User: How does this antibody Fv sit on its target, an HNH endonuclease signature motif containing protein from Weissella paramesenteroides?

Starting design: VH: EVKLQQSGAELVKPGASVKLSCTASGFSLTSYNIHWVKQRPGQGLEWIGRIYAPNGDTKYDPKFQGKATITVDMYSNIAYLRLTSLTSEDTAVYYCGRPPGAAFLALWGAGTTVTVSS VL: DIELTQSPSSVPVTLGESVSISCRSSTSTESELGLNDFYWFLQRPGQSPQLLIYYASSRASGVSDRFSGSGSGTDFTLRISRVEAGDFGVYYCLQRQGQLVTFGSGTKLEIK

Target: MREYDRTQQGSLAYNHKMKEVYKDYNANVRDEDSTMFYASRRWRKLANSVRVSKGYVSDVSRKILSDTDTQVDHVVKRSLLPKSEWYDRDNLWLLSRAEHSIKTNVEKKMLRENRVDELKAMNEEDWQRILKNIMKNR

Here is the predicted structure of the unmutated complex.
Amino acid sequence: MREYDRTQQGSLAYNHKMKEVYKDYNANVRDEDSTMFYASRRWRKLANSVRVSKGYVSDVSRKILSDTDTQVDHVVKRSLLPKSEWYDRDNLWLLSRAEHSIKTNVEKKMLRENRVDELKAMNEEDWQRILKNIMKNR
Amino acid sequence: EVKLQQSGAELVKPGASVKLSCTASGFSLTSYNIHWVKQRPGQGLEWIGRIYAPNGDTKYDPKFQGKATITVDMYSNIAYLRLTSLTSEDTAVYYCGRPPGAAFLALWGAGTTVTVSS
Amino acid sequence: DIELTQSPSSVPVTLGESVSISCRSSTSTESELGLNDFYWFLQRPGQSPQLLIYYASSRASGVSDRFSGSGSGTDFTLRISRVEAGDFGVYYCLQRQGQLVTFGSGTKLEIK
């Protein structure tokens, strides 16, 4: 790697090859890593703290949610962030299961379209507007 | 300061090729899409295409397929637009732009004027 | 395939007036997911375009709350309250569908 010159970074063939390898690796590793993360004691304690501090109120609908309907969500998708940021309370908010499902589907669409830069910059207000609009049009 | 710096004006002959540059300052291209936009004198804006710098993926408006090629040099932090087989229809200002996250095309270069003179 | 029709093409305005600019798309910006991938830009004379509105109704950073965007599906409106001297120029809408991008034809806001 170190010995190839910088023009290899712009090579279409190289970039396509690395994209395919990266996709396969991330799919397998992220599934296992994600399962371990959300099952962890550290995450579960943090998520419960967020639920309590929010009074079980959805940050989108402002309705009180049942315990089984709550989802503590990363405003900027966790997999797009370094591990050092995964427990940042400023990036956590409370959604219903339905709101979380919609956000996840929008995230998947944007990832397929190579819009990672947009996803990393979206804040709570952006997501509130998107989610409210989608839910109203149902 | 975060900015996109574009190369200087170009005067070129019909049939020639030109390569325009767009240098990122204050940020790295490693996480961004770079878009190119054309504007003929007195006319509106036309999207040419974009490159997703991290993996080199490109998309073009069908109108520019075969005319334009967008590339990036991650080492020098420069995006390029190559235009080939130039005609008078290619006389325009060419802009590069970047989404600053969710705000699409919120950062623009100052534009590069290309004049194709016979 | 996307066609964005802006109206009016030109509108003379007195300082302090309010104005609305329309953009109609031949194709809905809403997928089954409902994301409005629709944007507004201002290009002042001799300048690069400036983003005003993204996702149909969100104001870009530093943009005055005198600008508001609305609409969904195929019909979108930019509203400008209390027009100021810095608001004159050409306004463009933009739609994204999939990975393609289309600009509207432009609406020139002129001093009356």
């Amino acid at each position: 790697m170190r010995e190839y010159d910088r023009t290899q970074q712009g090579s279409l063939a190289y970039n396509h090859k690395m994209k395919e390898v990266y996709k396969d690796y991330n799919a397998n590793v992220r599934d296992e890593d994600s399962t371990m993360f959300y099952a962890s004691r550290r995450w579960r304690k943090l998520a419960n703290s967020v639920r309590v501090s929010k009074g079980y109120v959805s940050d989108v609908s402002r309705k009180i949610l049942s315990d089984t309907d709550t989802q503590v969500d990363h405003v900027v998708k966790r997999s797009l962030l370094p591990k050092s940021e995964w427990y940042d309370r400023d990036n956590l908010w409370l959604l219903s299961r339905a709101e979380h499902s919609i956000k996840t589907n929008v995230e998947k669409k944007m990832l397929r379209e190579n819009r990672v830069d947009e996803l990393k910059a979206m804040n709570e207000e952006d997501w509130q507007r998107i989610l409210k609009n989608i839910m109203k049009n149902r | 300061e975060v900015k996109l710096q574009q190369s200087g004006a170009e005067l070129v002959k019909p049939g020639a090729s030109v390569k325009l540059s767009c240098t990122a300052s204050g940020f790295s291209l490693t996480s961004y899409n770079i878009h190119w936009v054309k504007q003929r004198p007195g006319q509106g804006l036309e999207w040419i295409g974009r490159i997703y710098a991290p993996n080199g993926d490109t998309k073009y408006d069908p109108k520019f397929q075969g005319k334009a090629t967008i590339t990036v040099d991650m080492y020098s932090n420069i995006a390029y637009l190559r235009l080939t087989s130039l005609t008078s229809e290619d006389t325009a200002v060419y802009y590069c732009g970047r989404p600053p996250g969710a705000a699409f095309l919120a950062l623009w270069g100052a534009g590069t004027t290309v004049t194709v003179s016979s | 395939d996307i066609e964005l029709t802006q109206s009016p093409s030109s509108v003379p305005v007195t300082l302090g007036e309010s104005v609305s600019i329309s953009c109609r798309s031949s194709t809905s910006t809403e997928s089954e997911l409902g994301l409005n991938d629709f944007y507004w830009f201002l290009q002042r004379p001799g300048q690069s375009p400036q983003l005003l509105i993204y996702y149909a109704s969100s104001r870009a950073s530093g943009v005055s709350d005198r600008f508001s965007g609305s609409g969904s599906g195929t019909d979108f409106t930019l509203r400008i309250s209390r027009v100021e001297a810095g608001d004159f120029g050409v306004y463009y809408c933009l739609q994204r569908q999939g990975q393609l991008v289309t600009f509207g034809s432009g609406t020139k806001l002129e001093i009356k």

Advisor: All structures and outcomes here are computed, not measured. Numbering is sequential along each chain, and residues without a chain label are the target's.

The Fv covers a charged, mostly helical patch. Heavy-chain loops gather around Asn114, Val116 and Asp117. Light-chain Arg96 and Tyr55 engage Glu118, while light-chain Asp37 pairs with Lys109 and Arg115.

User: What happens on changing heavy-chain tyrosine 32 to phenylalanine and proline 99 to alanine?

Advisor: The tyrosine rests on Asp117, and the proline grazes Asp117 and Glu118. Predicted binding is essentially unchanged, so the starting design remains the parent. Both replacements keep those contacts, suggesting that the hydroxyl adds little.

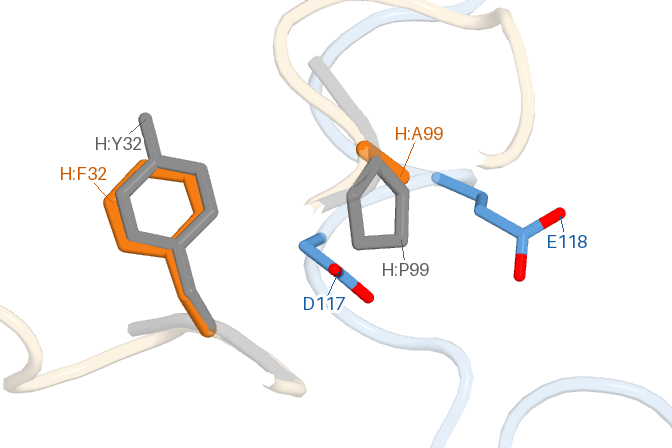
Heavy-chain tyrosine 32 to phenylalanine and proline 99 to alanine by Asp117 and Glu118, with old side chains gray, new ones orange and target residues blue. These views use one predicted model apiece and draw its polar contacts as dashes; a bond that most other predictions lack is treated as absent in the text.

User: And light-chain serine 31 to glycine with arginine 96 to threonine?

Advisor: The serine brushes Lys109; the arginine lies against Arg115 and salt-bridges Glu118. Computed binding goes down sharply. No reliable pose emerges, but losing that bridge is a plausible cause.

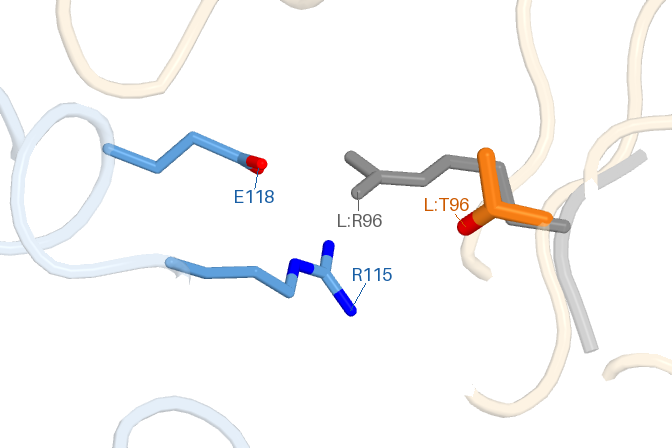
Light-chain arginine 96 to threonine, overlaid on the parent's pose near Arg115 and Glu118.

User: What about heavy-chain serine 31 to aspartate and phenylalanine 104 to serine?

Advisor: The original serine skims Asp117 and Lys120, and the phenylalanine skims Glu118. Predicted binding is improved, and this candidate becomes the parent. The aspartate forms a salt bridge with Lys120, while the new serine grazes Ala121. The charge pair probably helps, though neither substitution is tested alone.

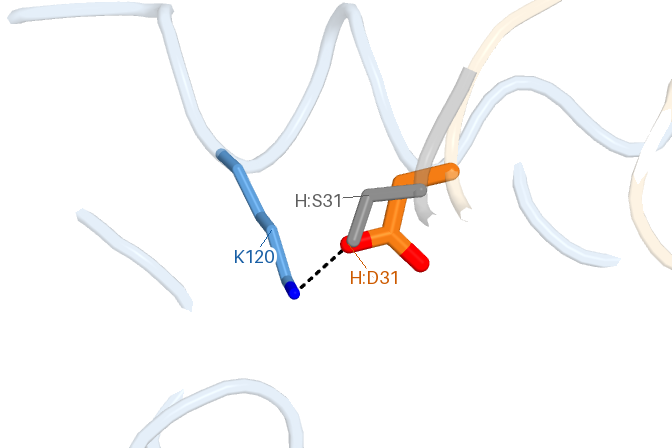
Heavy-chain serine 31 to aspartate beside Lys120.

User: Heavy-chain proline 100 to arginine, with light-chain glycine 98 to serine?

Advisor: The proline lightly contacts Glu118, and the glycine Glu113. The result is a large predicted loss. The Fv adopts a different pose, with neither replacement in steady contact. Proline and glycine may support the shapes of these loops.

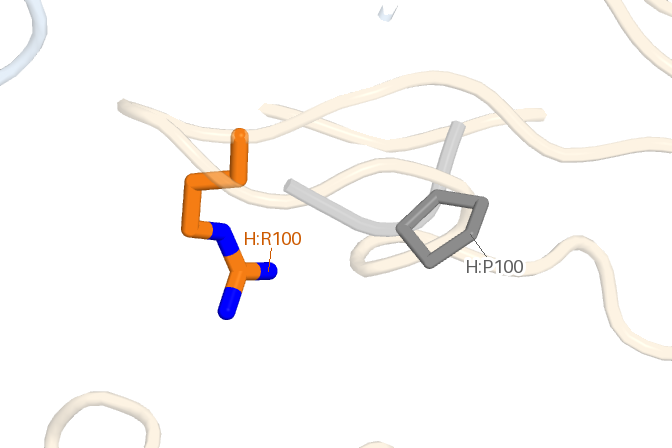
Heavy-chain proline 100 to arginine, with the parent overlaid on the new pose.

User: How about heavy-chain alanine 53 to glycine and alanine 102 to leucine, plus light-chain leucine 33 to phenylalanine?

Advisor: Heavy-chain Ala53 has no stable contact, heavy-chain Ala102 sits against Ala121 and Met122, and light-chain Leu33 grazes Ile134. The combination is predicted to impair binding.

The new leucine keeps Met122 and makes a backbone hydrogen bond to Glu118; the phenylalanine reaches Val106, Lys109 and Met110. However, the pose shifts and light-chain Asp37 and Tyr39 lose their bonds to Arg115, which may outweigh the added packing.

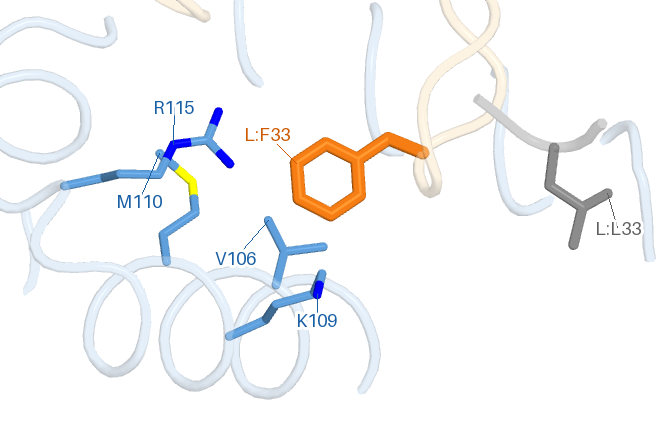
Light-chain leucine 33 to phenylalanine near Val106, Lys109 and Met110, in the new pose.

User: And light-chain glutamate 30 to leucine alongside leucine 33 to phenylalanine?

Advisor: In the parent, the glutamate has no steady partner and the leucine just reaches Ile134. Predicted binding is reduced. The new leucine finds no partner, while the ring meets Val106, Lys109, Met110 and Ile130. The Fv moves and the same Arg115 bonds disappear, hinting at a shared cause.

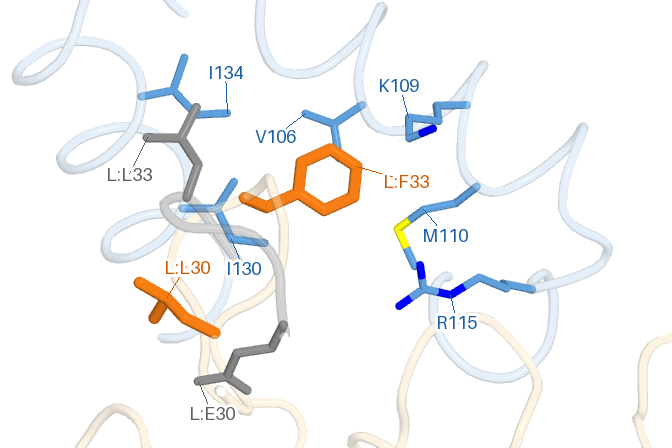
Light-chain leucine 33 to phenylalanine and glutamate 30 to leucine in the new pose, with Val106, Lys109, Met110 and Ile130.

User: What of light-chain leucine 35 to tyrosine, asparagine 36 to histidine and arginine 59 to glutamate?

Advisor: The leucine leans on Ile130, the asparagine brushes Asn133, and the arginine lies near like-charged Arg129. Computed binding goes down. The tyrosine trades Ile130 for Val106, Lys109 and Ile134, the histidine hydrogen-bonds to Asn137, and the glutamate grazes Arg129. These reasonable-looking contacts do not explain the loss.

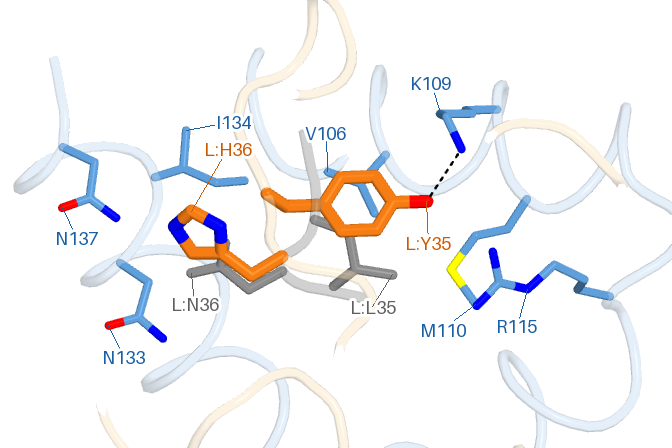
Light-chain leucine 35 to tyrosine and asparagine 36 to histidine near Val106, Lys109, Ile134 and Asn137.

User: Light-chain leucine 33 to phenylalanine with leucine 35 to isoleucine?

Advisor: The first leucine skims Ile134 and the second rests on Ile130. This pair is predicted to be strongly deleterious. The ring meets Val106 and Ile134, and the isoleucine keeps Ile130, but the pose shifts and light-chain Tyr39 loses its hydrogen bond to Arg115. Isoleucine's branch near the backbone may suit the loop poorly.

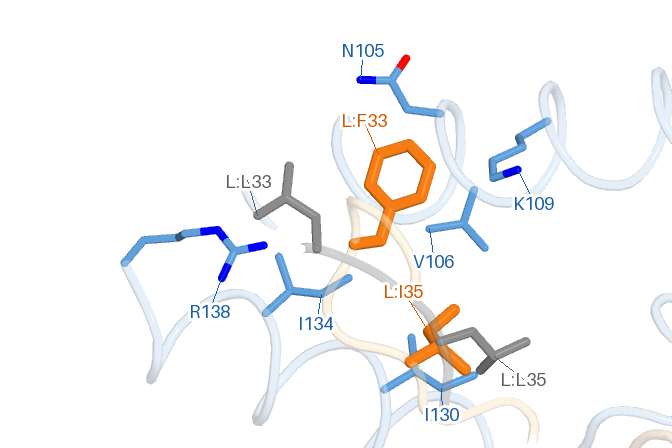
Light-chain leucine 33 to phenylalanine and leucine 35 to isoleucine by Val106, Ile130 and Ile134, in the new pose.

User: What comes of heavy-chain tyrosine 52 to phenylalanine and light-chain tyrosine 55 to glutamine?

Advisor: The heavy-chain tyrosine lies on Asn114; the light-chain one hydrogen-bonds to Glu118 and covers Met122 and Ile130. Predicted binding is greatly reduced. In a shifted pose, the phenylalanine contacts Asn114 and Val116, but the glutamine only brushes Arg115. Losing the light-chain ring and hydroxyl is the likelier cause.

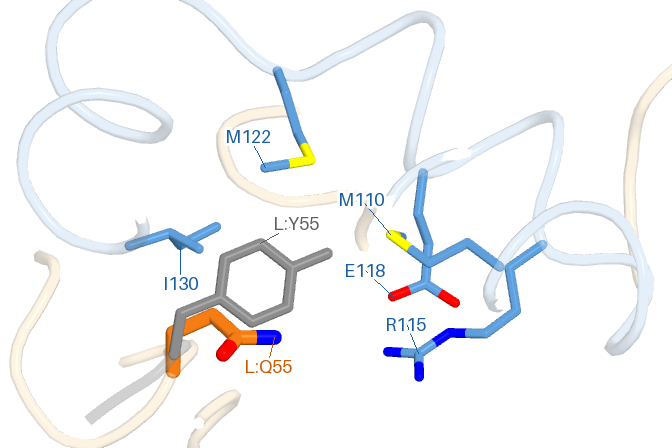
Light-chain tyrosine 55 to glutamine among Arg115, Glu118, Met122 and Ile130.

User: And heavy-chain proline 99 to arginine, with light-chain leucine 33 to alanine and leucine 35 to tryptophan?

Advisor: The proline grazes Asp117, the first leucine grazes Ile134, and the second sits on Ile130. Computed binding goes down steeply. The candidate has no dependable pose, so crowding by arginine or tryptophan is only a guess.

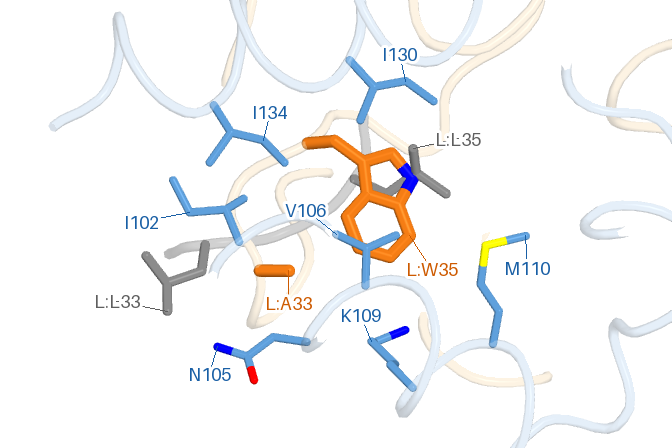
Light-chain leucine 35 to tryptophan and leucine 33 to alanine, overlaid on the parent's pose near Val106, Ile130 and Ile134.

User: Heavy-chain aspartate 31 to lysine and arginine 50 to serine?

Advisor: The aspartate pairs with Lys120, and the arginine just reaches Glu113. This is a predicted loss. The pose shifts, the lysine merely skims Asp117, and the serine has no lasting contact. The vanished salt bridge fits a preference for negative charge opposite Lys120.

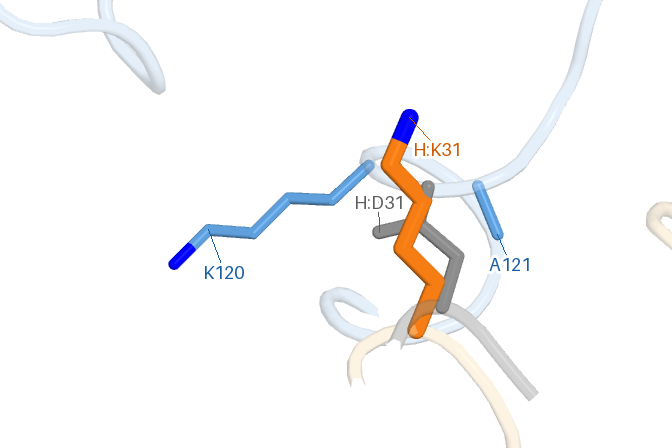
Heavy-chain aspartate 31 to lysine near Lys120 and Ala121, in the new pose.

User: How about heavy-chain proline 54 to glycine and leucine 105 to glycine, plus light-chain valine 101 to phenylalanine?

Advisor: Only the leucine steadily touches the target, at Asp117 and Glu118. Computed binding goes up, making this candidate the parent.

None of the replacements makes steady contact, but the Fv resettles. Heavy-chain Asp31 gains packing against Val116 and Lys120 and a backbone hydrogen bond with Asp117, while some light-chain contacts with Glu113, Arg115 and Ile130 go. The benefit seems indirect and cannot be assigned to one substitution.

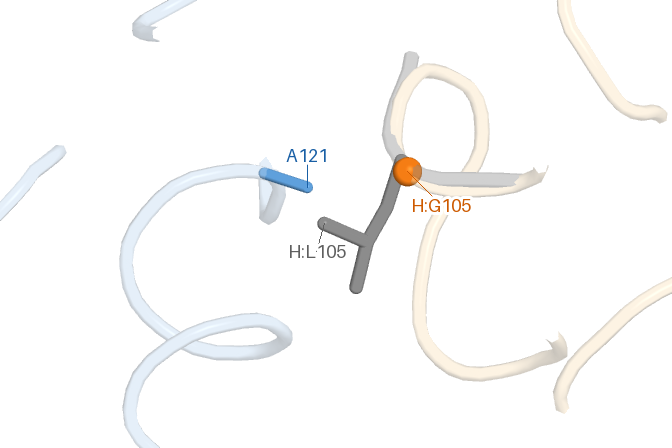
Heavy-chain leucine 105 to glycine near Ala121, in the new pose.

User: What about light-chain leucine 33 to phenylalanine with aspartate 37 to glutamate?

Advisor: The leucine now rests on Lys109, and the aspartate bridges to Arg115 close to Glu118. The pair is predicted to be roughly neutral, so the parent stays. The pose shifts and the ring adds Val106 and Ile134. Glutamate preserves the salt bridge, which may explain the tolerance.

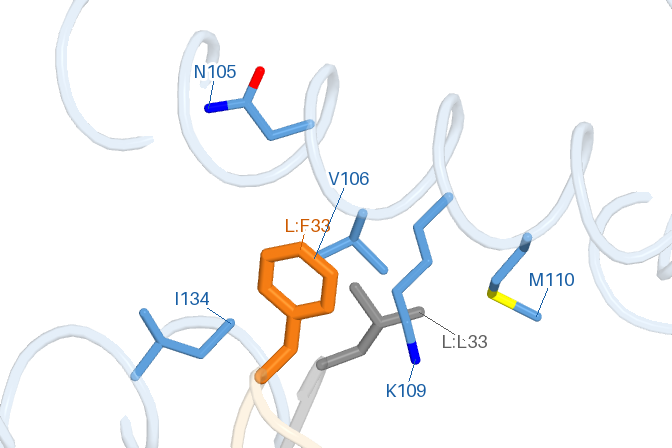
Light-chain leucine 33 to phenylalanine beside Val106, Lys109 and Ile134.

User: And heavy-chain glycine 56 to tryptophan and alanine 102 to lysine, with light-chain aspartate 37 to glutamine?

Advisor: The glycine has no steady partner, the alanine contacts Ala121 and Met122, and the aspartate pairs with Arg115. This candidate is predicted to impair binding severely.

The tryptophan reaches Met18 and Tyr22, the lysine extends to Val76, Asp90 and Asn91, and the glutamine hydrogen-bonds to Glu118. The added bulk may displace the Fv, as heavy-chain Asp31 loses its recently gained contacts. The missing Arg115 bridge could also contribute.

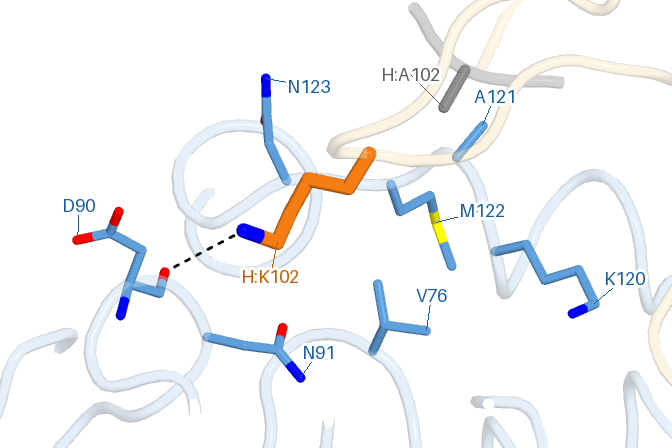
Heavy-chain alanine 102 to lysine near Val76, Asp90, Asn91 and Lys120, in the new pose.

User: Which design is best overall, and what does this target want?

Advisor: The best predicted binder carries heavy-chain Asp31, Gly54, Ser104 and Gly105, plus light-chain Phe101. Its interface is modelled with moderate confidence.

Final design: VH: EVKLQQSGAELVKPGASVKLSCTASGFSLTDYNIHWVKQRPGQGLEWIGRIYAGNGDTKYDPKFQGKATITVDMYSNIAYLRLTSLTSEDTAVYYCGRPPGAASGALWGAGTTVTVSS VL: DIELTQSPSSVPVTLGESVSISCRSSTSTESELGLNDFYWFLQRPGQSPQLLIYYASSRASGVSDRFSGSGSGTDFTLRISRVEAGDFGVYYCLQRQGQLFTFGSGTKLEIK

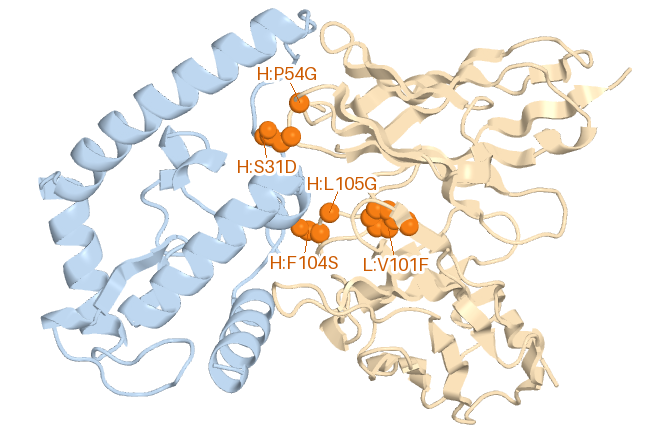
The final complex, with the target pale blue, the binder pale orange and side chains that differ from the start as orange spheres.

The predictions favor matched charges: an acid at heavy-chain position 31 for Lys120, either acid at light-chain position 37 for Arg115, and light-chain Arg96 for Glu118. They favor keeping light-chain Tyr55 against Glu118 and Met122, light-chain Leu35 on Ile130, and small heavy-chain Ala102 by Met122. Polar heavy-chain Asn33, Asn55 and Asp57, all untested, supply hydrogen bonds around Asn114 and Asp117, and heavy-chain position 32 accepts tyrosine or phenylalanine.

Because substitutions come in groups, these preferences are inferences. The predictions argue against removing those charge pairs, putting arginine at heavy-chain positions 99 or 100, or enlarging heavy-chain position 102 or light-chain position 35. Phenylalanine at light-chain position 33 adds contacts, yet no candidate carrying it shows a predicted gain.